The starting design was a 63-residue minibinder that set its first helix against a helix of the target, an ABC transporter ATP-binding protein from Peptostreptococcus anaerobius, and its strands against the adjoining loop. Every structure and binding outcome described here was computed rather than measured.

Target sequence: MDYILQTTNLEKVYGKQKAAENINLSIKKGDIYGLIGKNGAGKTTILRMLANLAEPSSGEILFYGKRRKEAMHLNTNIGALIEEPGIFPNLSAWDNLHLKAIAQGVTRKGHENELLHLVGLENVGKKKTKGFSLGMRQRLGIALAMVGNPDLVLLDEPINGLDPQGIVEIRELILKLNREKISHL

Starting design: MITIRQLPNQDPEEITDEEIFARIEELAKDGRAEMAVVSDDDENGKGEMDIKKGNKTLRVTDN

The binder's helix placed Ile20, Phe21, Ile24, Glu25 and Ala28 along a largely nonpolar face built around target Leu99, Ile102 and Ala103. From the strands, binder Met49, Val60 and Asp62 covered the target loop between Gly86 and Asn90. Binder Asp17, Asp40 and Asp42 lay near target Asp95, Glu83 and Glu84, respectively. Each mutant was made from, and compared with, the current lead, initially this design.

Applied to the starting design, A28L was predicted to disfavor binding. Ala28, on the binder's helix, had rested against target Ala103, and the mutant could not be placed reliably. The helices may approach too closely here to admit a leucine.

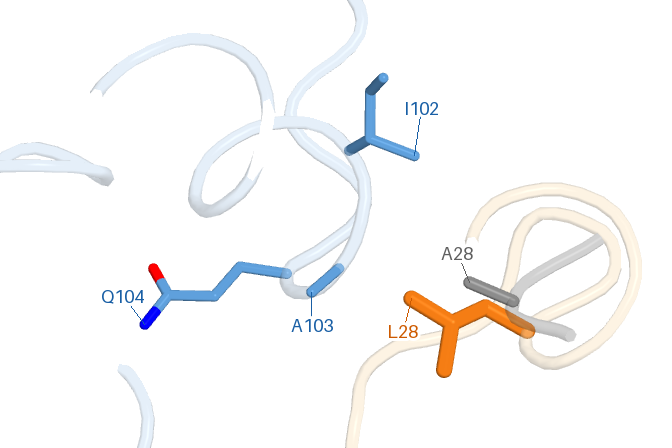
A28L laid onto the earlier pose near target Ile102, Ala103 and Gln104, with the old side chain gray, the new one orange and target residues blue. The close-ups each come from a single predicted structure, whose polar contacts are dashed; the text counts only contacts that most of the models share.

In the presence of E25V+A33L, modelled binding appeared greatly diminished. Binder Glu25 had touched target Ile102, while Ala33, in a binder loop, had lain against target Ala103 and shared a backbone hydrogen bond with it. The mutant gave no dependable pose, and the loss could not be assigned to either mutation.

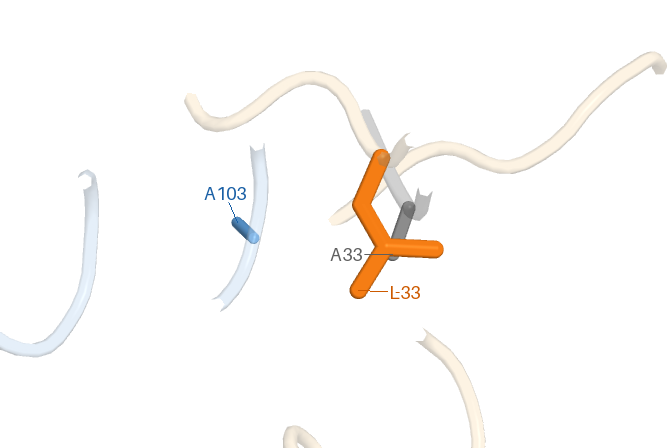
A33L beside target Ala103.

Predicted affinity with A28W declined from that of the current lead. Tryptophan replaced the methyl group facing target Ala103 with a bulky double ring, and the binding mode became uncertain. Together with the leucine result, this suggested limited room at binder position 28.

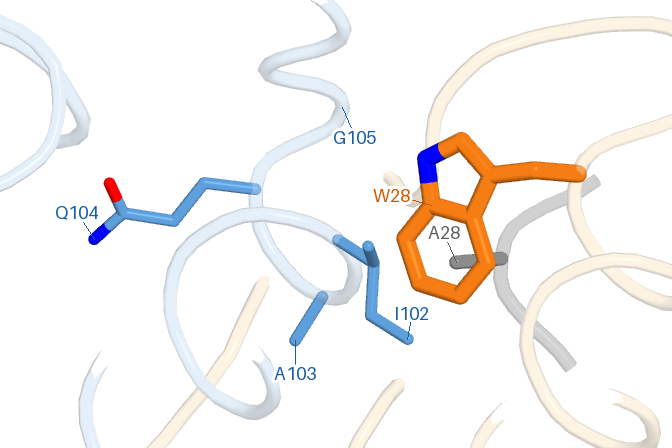
A28W with target Ile102, Ala103, Gln104 and Gly105.

Introducing F21Y+A33I strongly disfavored binding in the prediction. Binder Phe21 had contacted target Asp95, His98, Leu99 and Ile102. Tyrosine added a hydroxyl to that ring, and isoleucine put a branched side chain where binder Ala33 had met target Ala103. Either could have disturbed the fit, but no trustworthy pose was available to distinguish them.

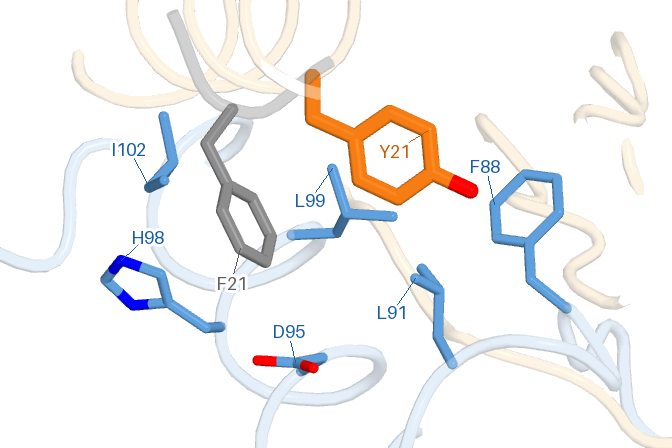
F21Y laid onto the earlier pose among target Phe88, Leu91, Asp95, His98, Leu99 and Ile102.

With I24N+D62T, computed binding appeared much weaker. Binder Ile24 had nestled among target Leu99, Ile102 and Ala103, a poor setting for a polar amide. Binder Asp62 had formed hydrogen bonds to both the backbone and side chain of target Asn90, which threonine might not reproduce. Both explanations remained inferences, since the mutant's placement was unresolved.

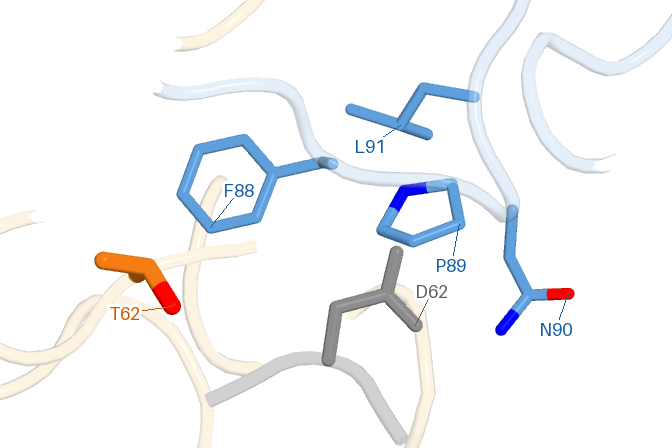
D62T laid onto the earlier pose beside target Phe88, Pro89, Asn90 and Leu91.

Predicted affinity with I20V+D42P improved over that of the current lead. The shorter Val20 only grazed target Leu99, where isoleucine had packed. Pro42 made no consistent target contact, but it removed a binder loop carboxylate from the vicinity of target Glu84. Relief of charge repulsion, perhaps with a stiffer loop, was a plausible cause, although neither mutation was tested alone. Both were carried forward.

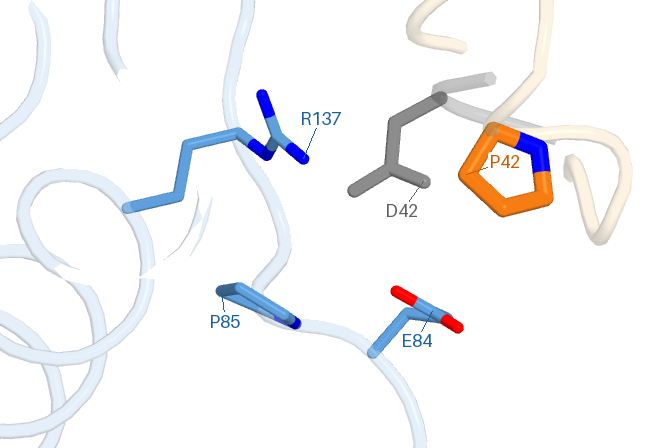
D42P near target Glu84, Pro85 and Arg137.

Applied to this new lead, M49L+D62M was predicted to disfavor binding severely. Binder Met49 had extended across target Gly86, Ile87 and Phe88, and branched leucine might follow that surface less well. Methionine at binder position 62 lacked the carboxylate suited to hydrogen bonding with target Asn90. The mutant's own contacts could not be established.

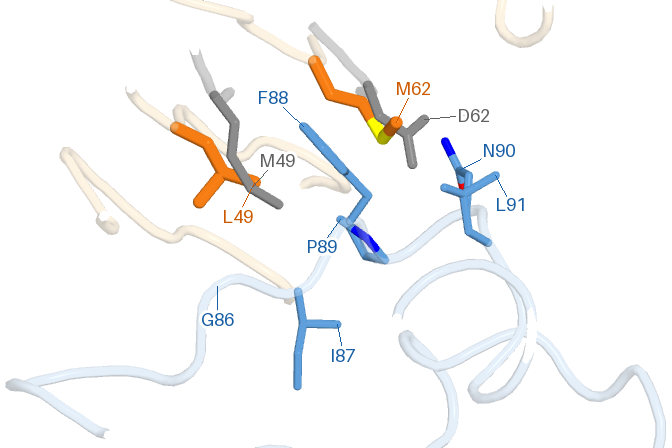
M49L+D62M along the target loop from Gly86 to Leu91.

In the presence of M49R+D62L, modelled binding appeared sharply reduced. Binder Arg49 still met target Gly86 and Phe88 and formed a hydrogen bond to the Ile87 backbone. Binder Leu62 stayed against target Phe88 and Pro89, but the hydrogen bonds to Asn90 were gone. Elsewhere, binder Ile2 and Ile24 parted from target Leu91 and Ile102, respectively. Nonpolar contact seemed a poor substitute for the Asn90 bonds, though arginine may have carried its own cost.

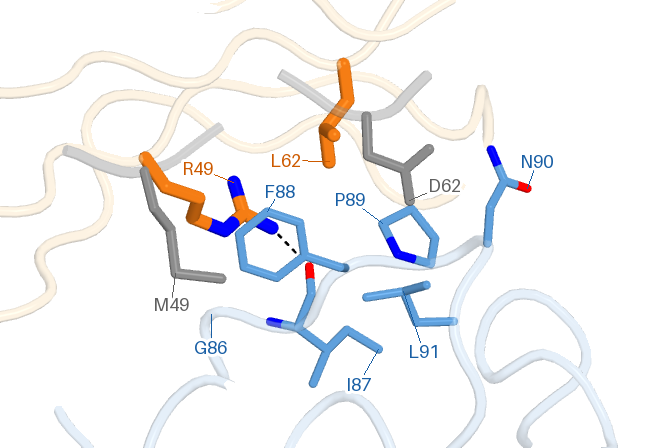
M49R+D62L along the target loop from Gly86 to Leu91.

For V20L, predicted affinity rose above that of the current lead. Leucine reached out from the binder's helix to pack against target Leu99, which valine had scarcely met. Its extra length probably buried more nonpolar surface, and its greater preference for helices may also have helped. Leu20 was retained alongside Pro42.

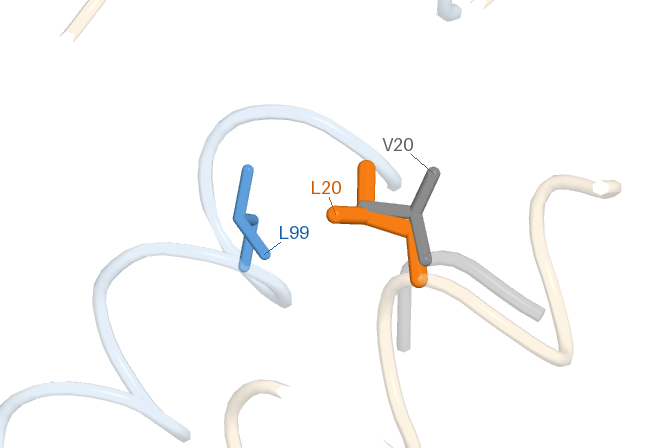
V20L facing target Leu99.

Placed in the current lead, I24P heavily disfavored computed binding. It removed the isoleucine that bridged target Leu99, Ile102 and Ala103, and no reliable complex emerged. Proline lacks the backbone amide hydrogen needed within a helix, so it may have distorted the binder as well.

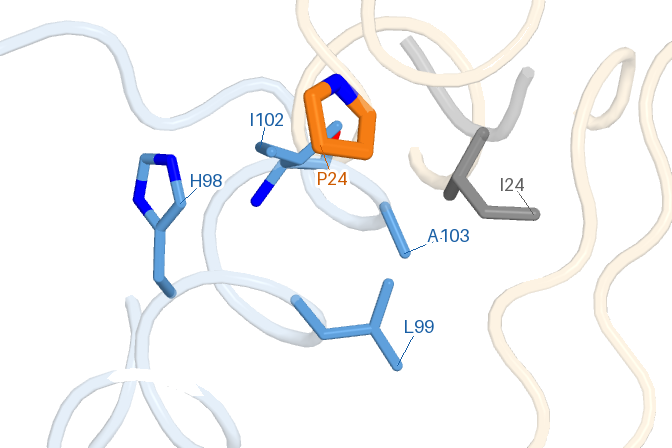
I24P laid onto the earlier pose near target His98, Leu99, Ile102 and Ala103.

With I2A+L20G, predicted binding appeared greatly diminished. Binder Ile2 and Leu20 had rested on target Leu91 and Leu99, respectively, whereas neither smaller replacement held a contact. Binder Ile24 also lost touch with target Ile102. Reduced hydrophobic burial was the likely cause, possibly compounded by a flexible glycine in the helix, but the contributions were not separated.

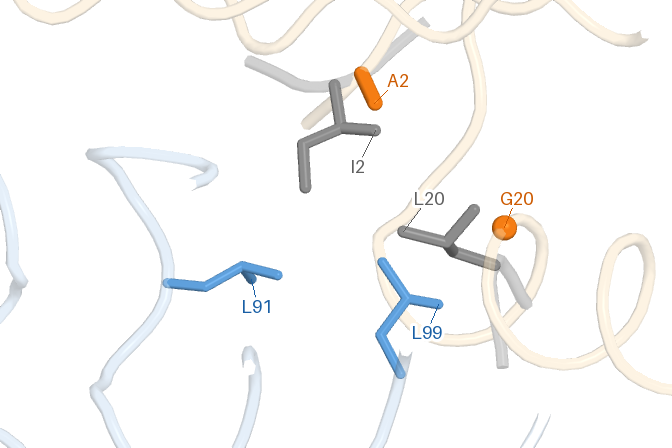
I2A+L20G with target Leu91 and Leu99.

Computed affinity with D17K+D40Y improved on that of the current lead. Binder Lys17 kept the contact with target Leu91 and formed a salt bridge to Asp95, which had previously faced a like charge. Binder Asp40, by now against target Glu84, gave way to a neutral ring spanning target Glu84, Pro85, Ile87, Pro89 and Arg137. The backbone of binder Gly45 gained a hydrogen bond to target Asn90, while binder Ile2 left target Leu91. Better charge pairing and broader packing could each have contributed, and both mutations were carried forward.

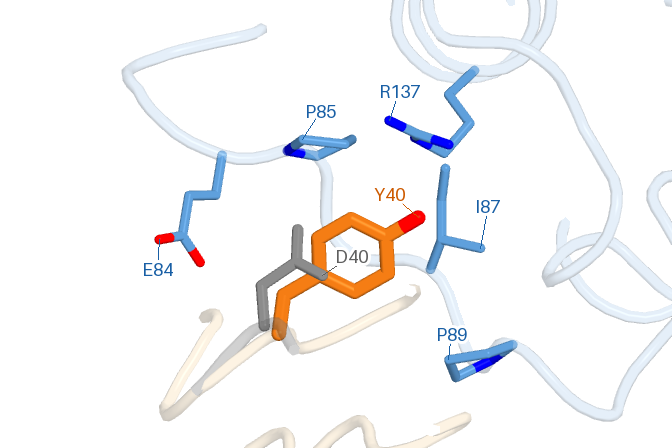
D40Y among target Glu84, Pro85, Ile87, Pro89 and Arg137.

Applied to that lead, I24V+G45K was predicted to be binding-neutral. Binder Val24 still met target Leu99, Ile102 and Ala103, suggesting that a smaller aliphatic group could serve. Binder Lys45 touched target Lys130 in place of the glycine's backbone bond to Asn90, and binder Tyr40 slipped off target Pro89. Gains and losses may have balanced, and the mutations were not kept.

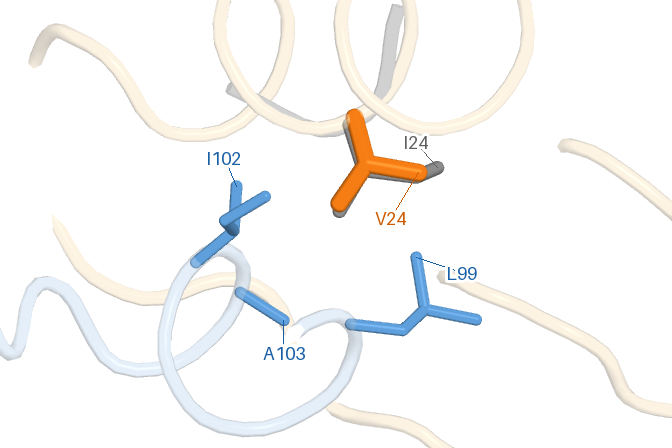
I24V against target Leu99, Ile102 and Ala103.

In the presence of A33H+M35F, modelled binding appeared essentially unaffected. Binder His33 lost the backbone hydrogen bond to target Ala103, and Phe35 touched only Ala103, where methionine had also reached Leu99 and Lys100. Binder Glu25 and Arg32 disengaged, while binder Val38 settled onto target Gly86, Ile87 and Phe88, perhaps in compensation. Position 33 could therefore accept a larger residue, at least in this combination. The lead was unchanged.

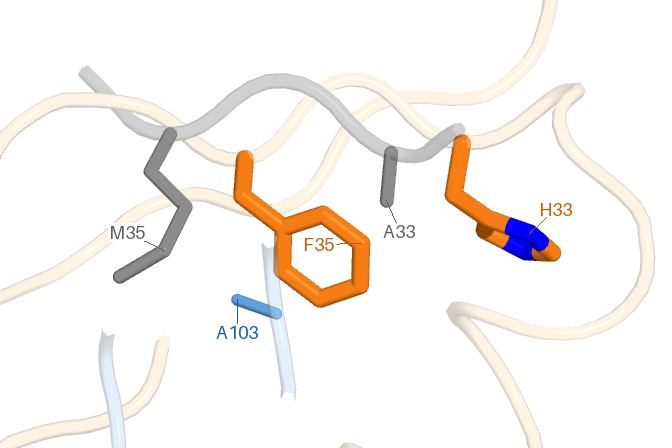
A33H+M35F beside target Ala103, with the old binder laid onto the new pose.

Predicted affinity with R32T showed no clear departure from the current lead. Arg32, in a binder loop, had lain against target Asn77 and Gln104, and threonine held neither. Binder Glu25 and Met35 lost target Ile102 and Leu99, respectively, and the Ala33 backbone bond disappeared. Meanwhile, binder Leu20 reached target Phe88, and binder Val38 met target Gly86 and Ile87. The contacts at this edge thus seemed exchangeable, and the mutation was not adopted.

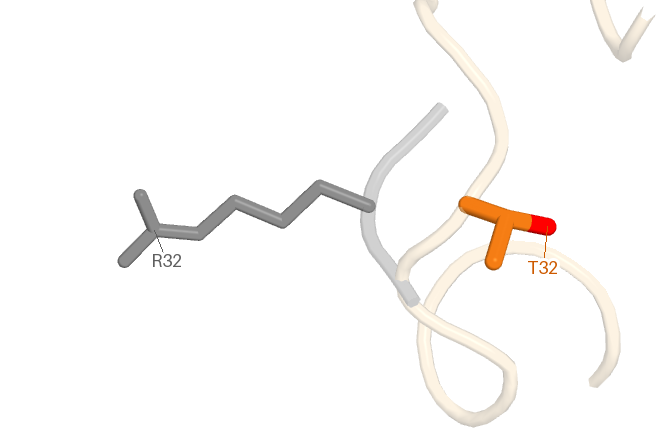
R32T with the old binder laid onto the new pose and no target residue close enough to be drawn.

Introduced into the current lead, F21R was approximately neutral for computed binding. Of the phenylalanine's contacts with target Asp95, His98, Leu99 and Ile102, arginine preserved only that with Ile102, and binder Met35 shifted from target Leu99 to Phe88. The contacts did not explain why this loss of packing was tolerated. Phe21 remained in the lead.

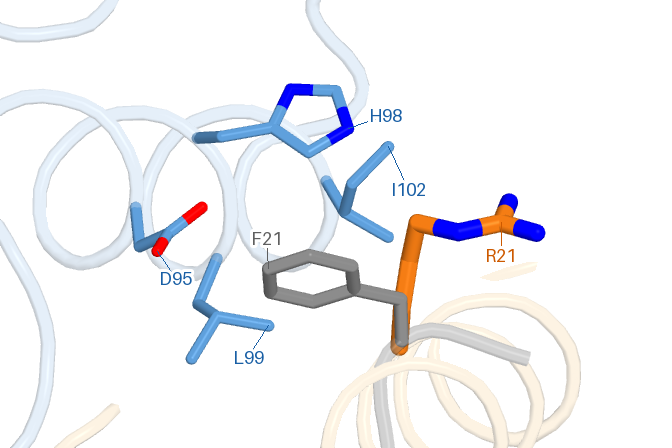
F21R near target Asp95, His98, Leu99 and Ile102.

The best design overall carried D17K+I20L+D40Y+D42P relative to the start. It was predicted to bind far better than the starting design, with a confidently modelled interface.

Final design: MITIRQLPNQDPEEITKEELFARIEELAKDGRAEMAVVSYDPENGKGEMDIKKGNKTLRVTDN

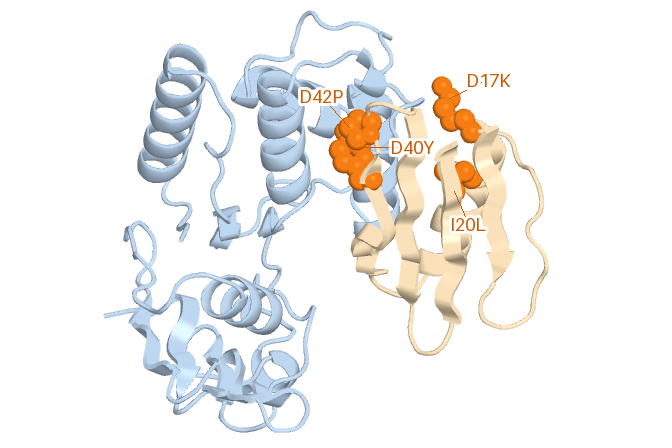
The whole final complex, with the target pale blue, the binder pale orange and the side chains of D17K+I20L+D40Y+D42P as orange spheres.

For this target, the predictions favored a binder that covered the Leu99, Ile102 and Ala103 face with aliphatic side chains: leucine rather than valine at binder position 20, isoleucine or valine at 24, and a small alanine at 28. Over the target loop around Phe88 and Asn90, the best design used binder Met49 and Val60 for packing and Asp62 for hydrogen bonds. Every mutant lacking Asp62 fared far worse, although each carried a second mutation. Near target Asp95 and Glu84, the predictions favored replacing binder aspartates with lysine at 17, tyrosine at 40 and proline at 42, each assessed as part of a pair.

Binder positions 21, 32, 33, 35 and 45 each tolerated a substitution without predicted gain. The features to avoid, by these predictions, were bulk at 28 and proline at 24 and, on the evidence of paired mutations, a polar residue at 24, truncation of 2 and 20 together, leucine or isoleucine at 33, and carboxylates facing the target's acidic residues.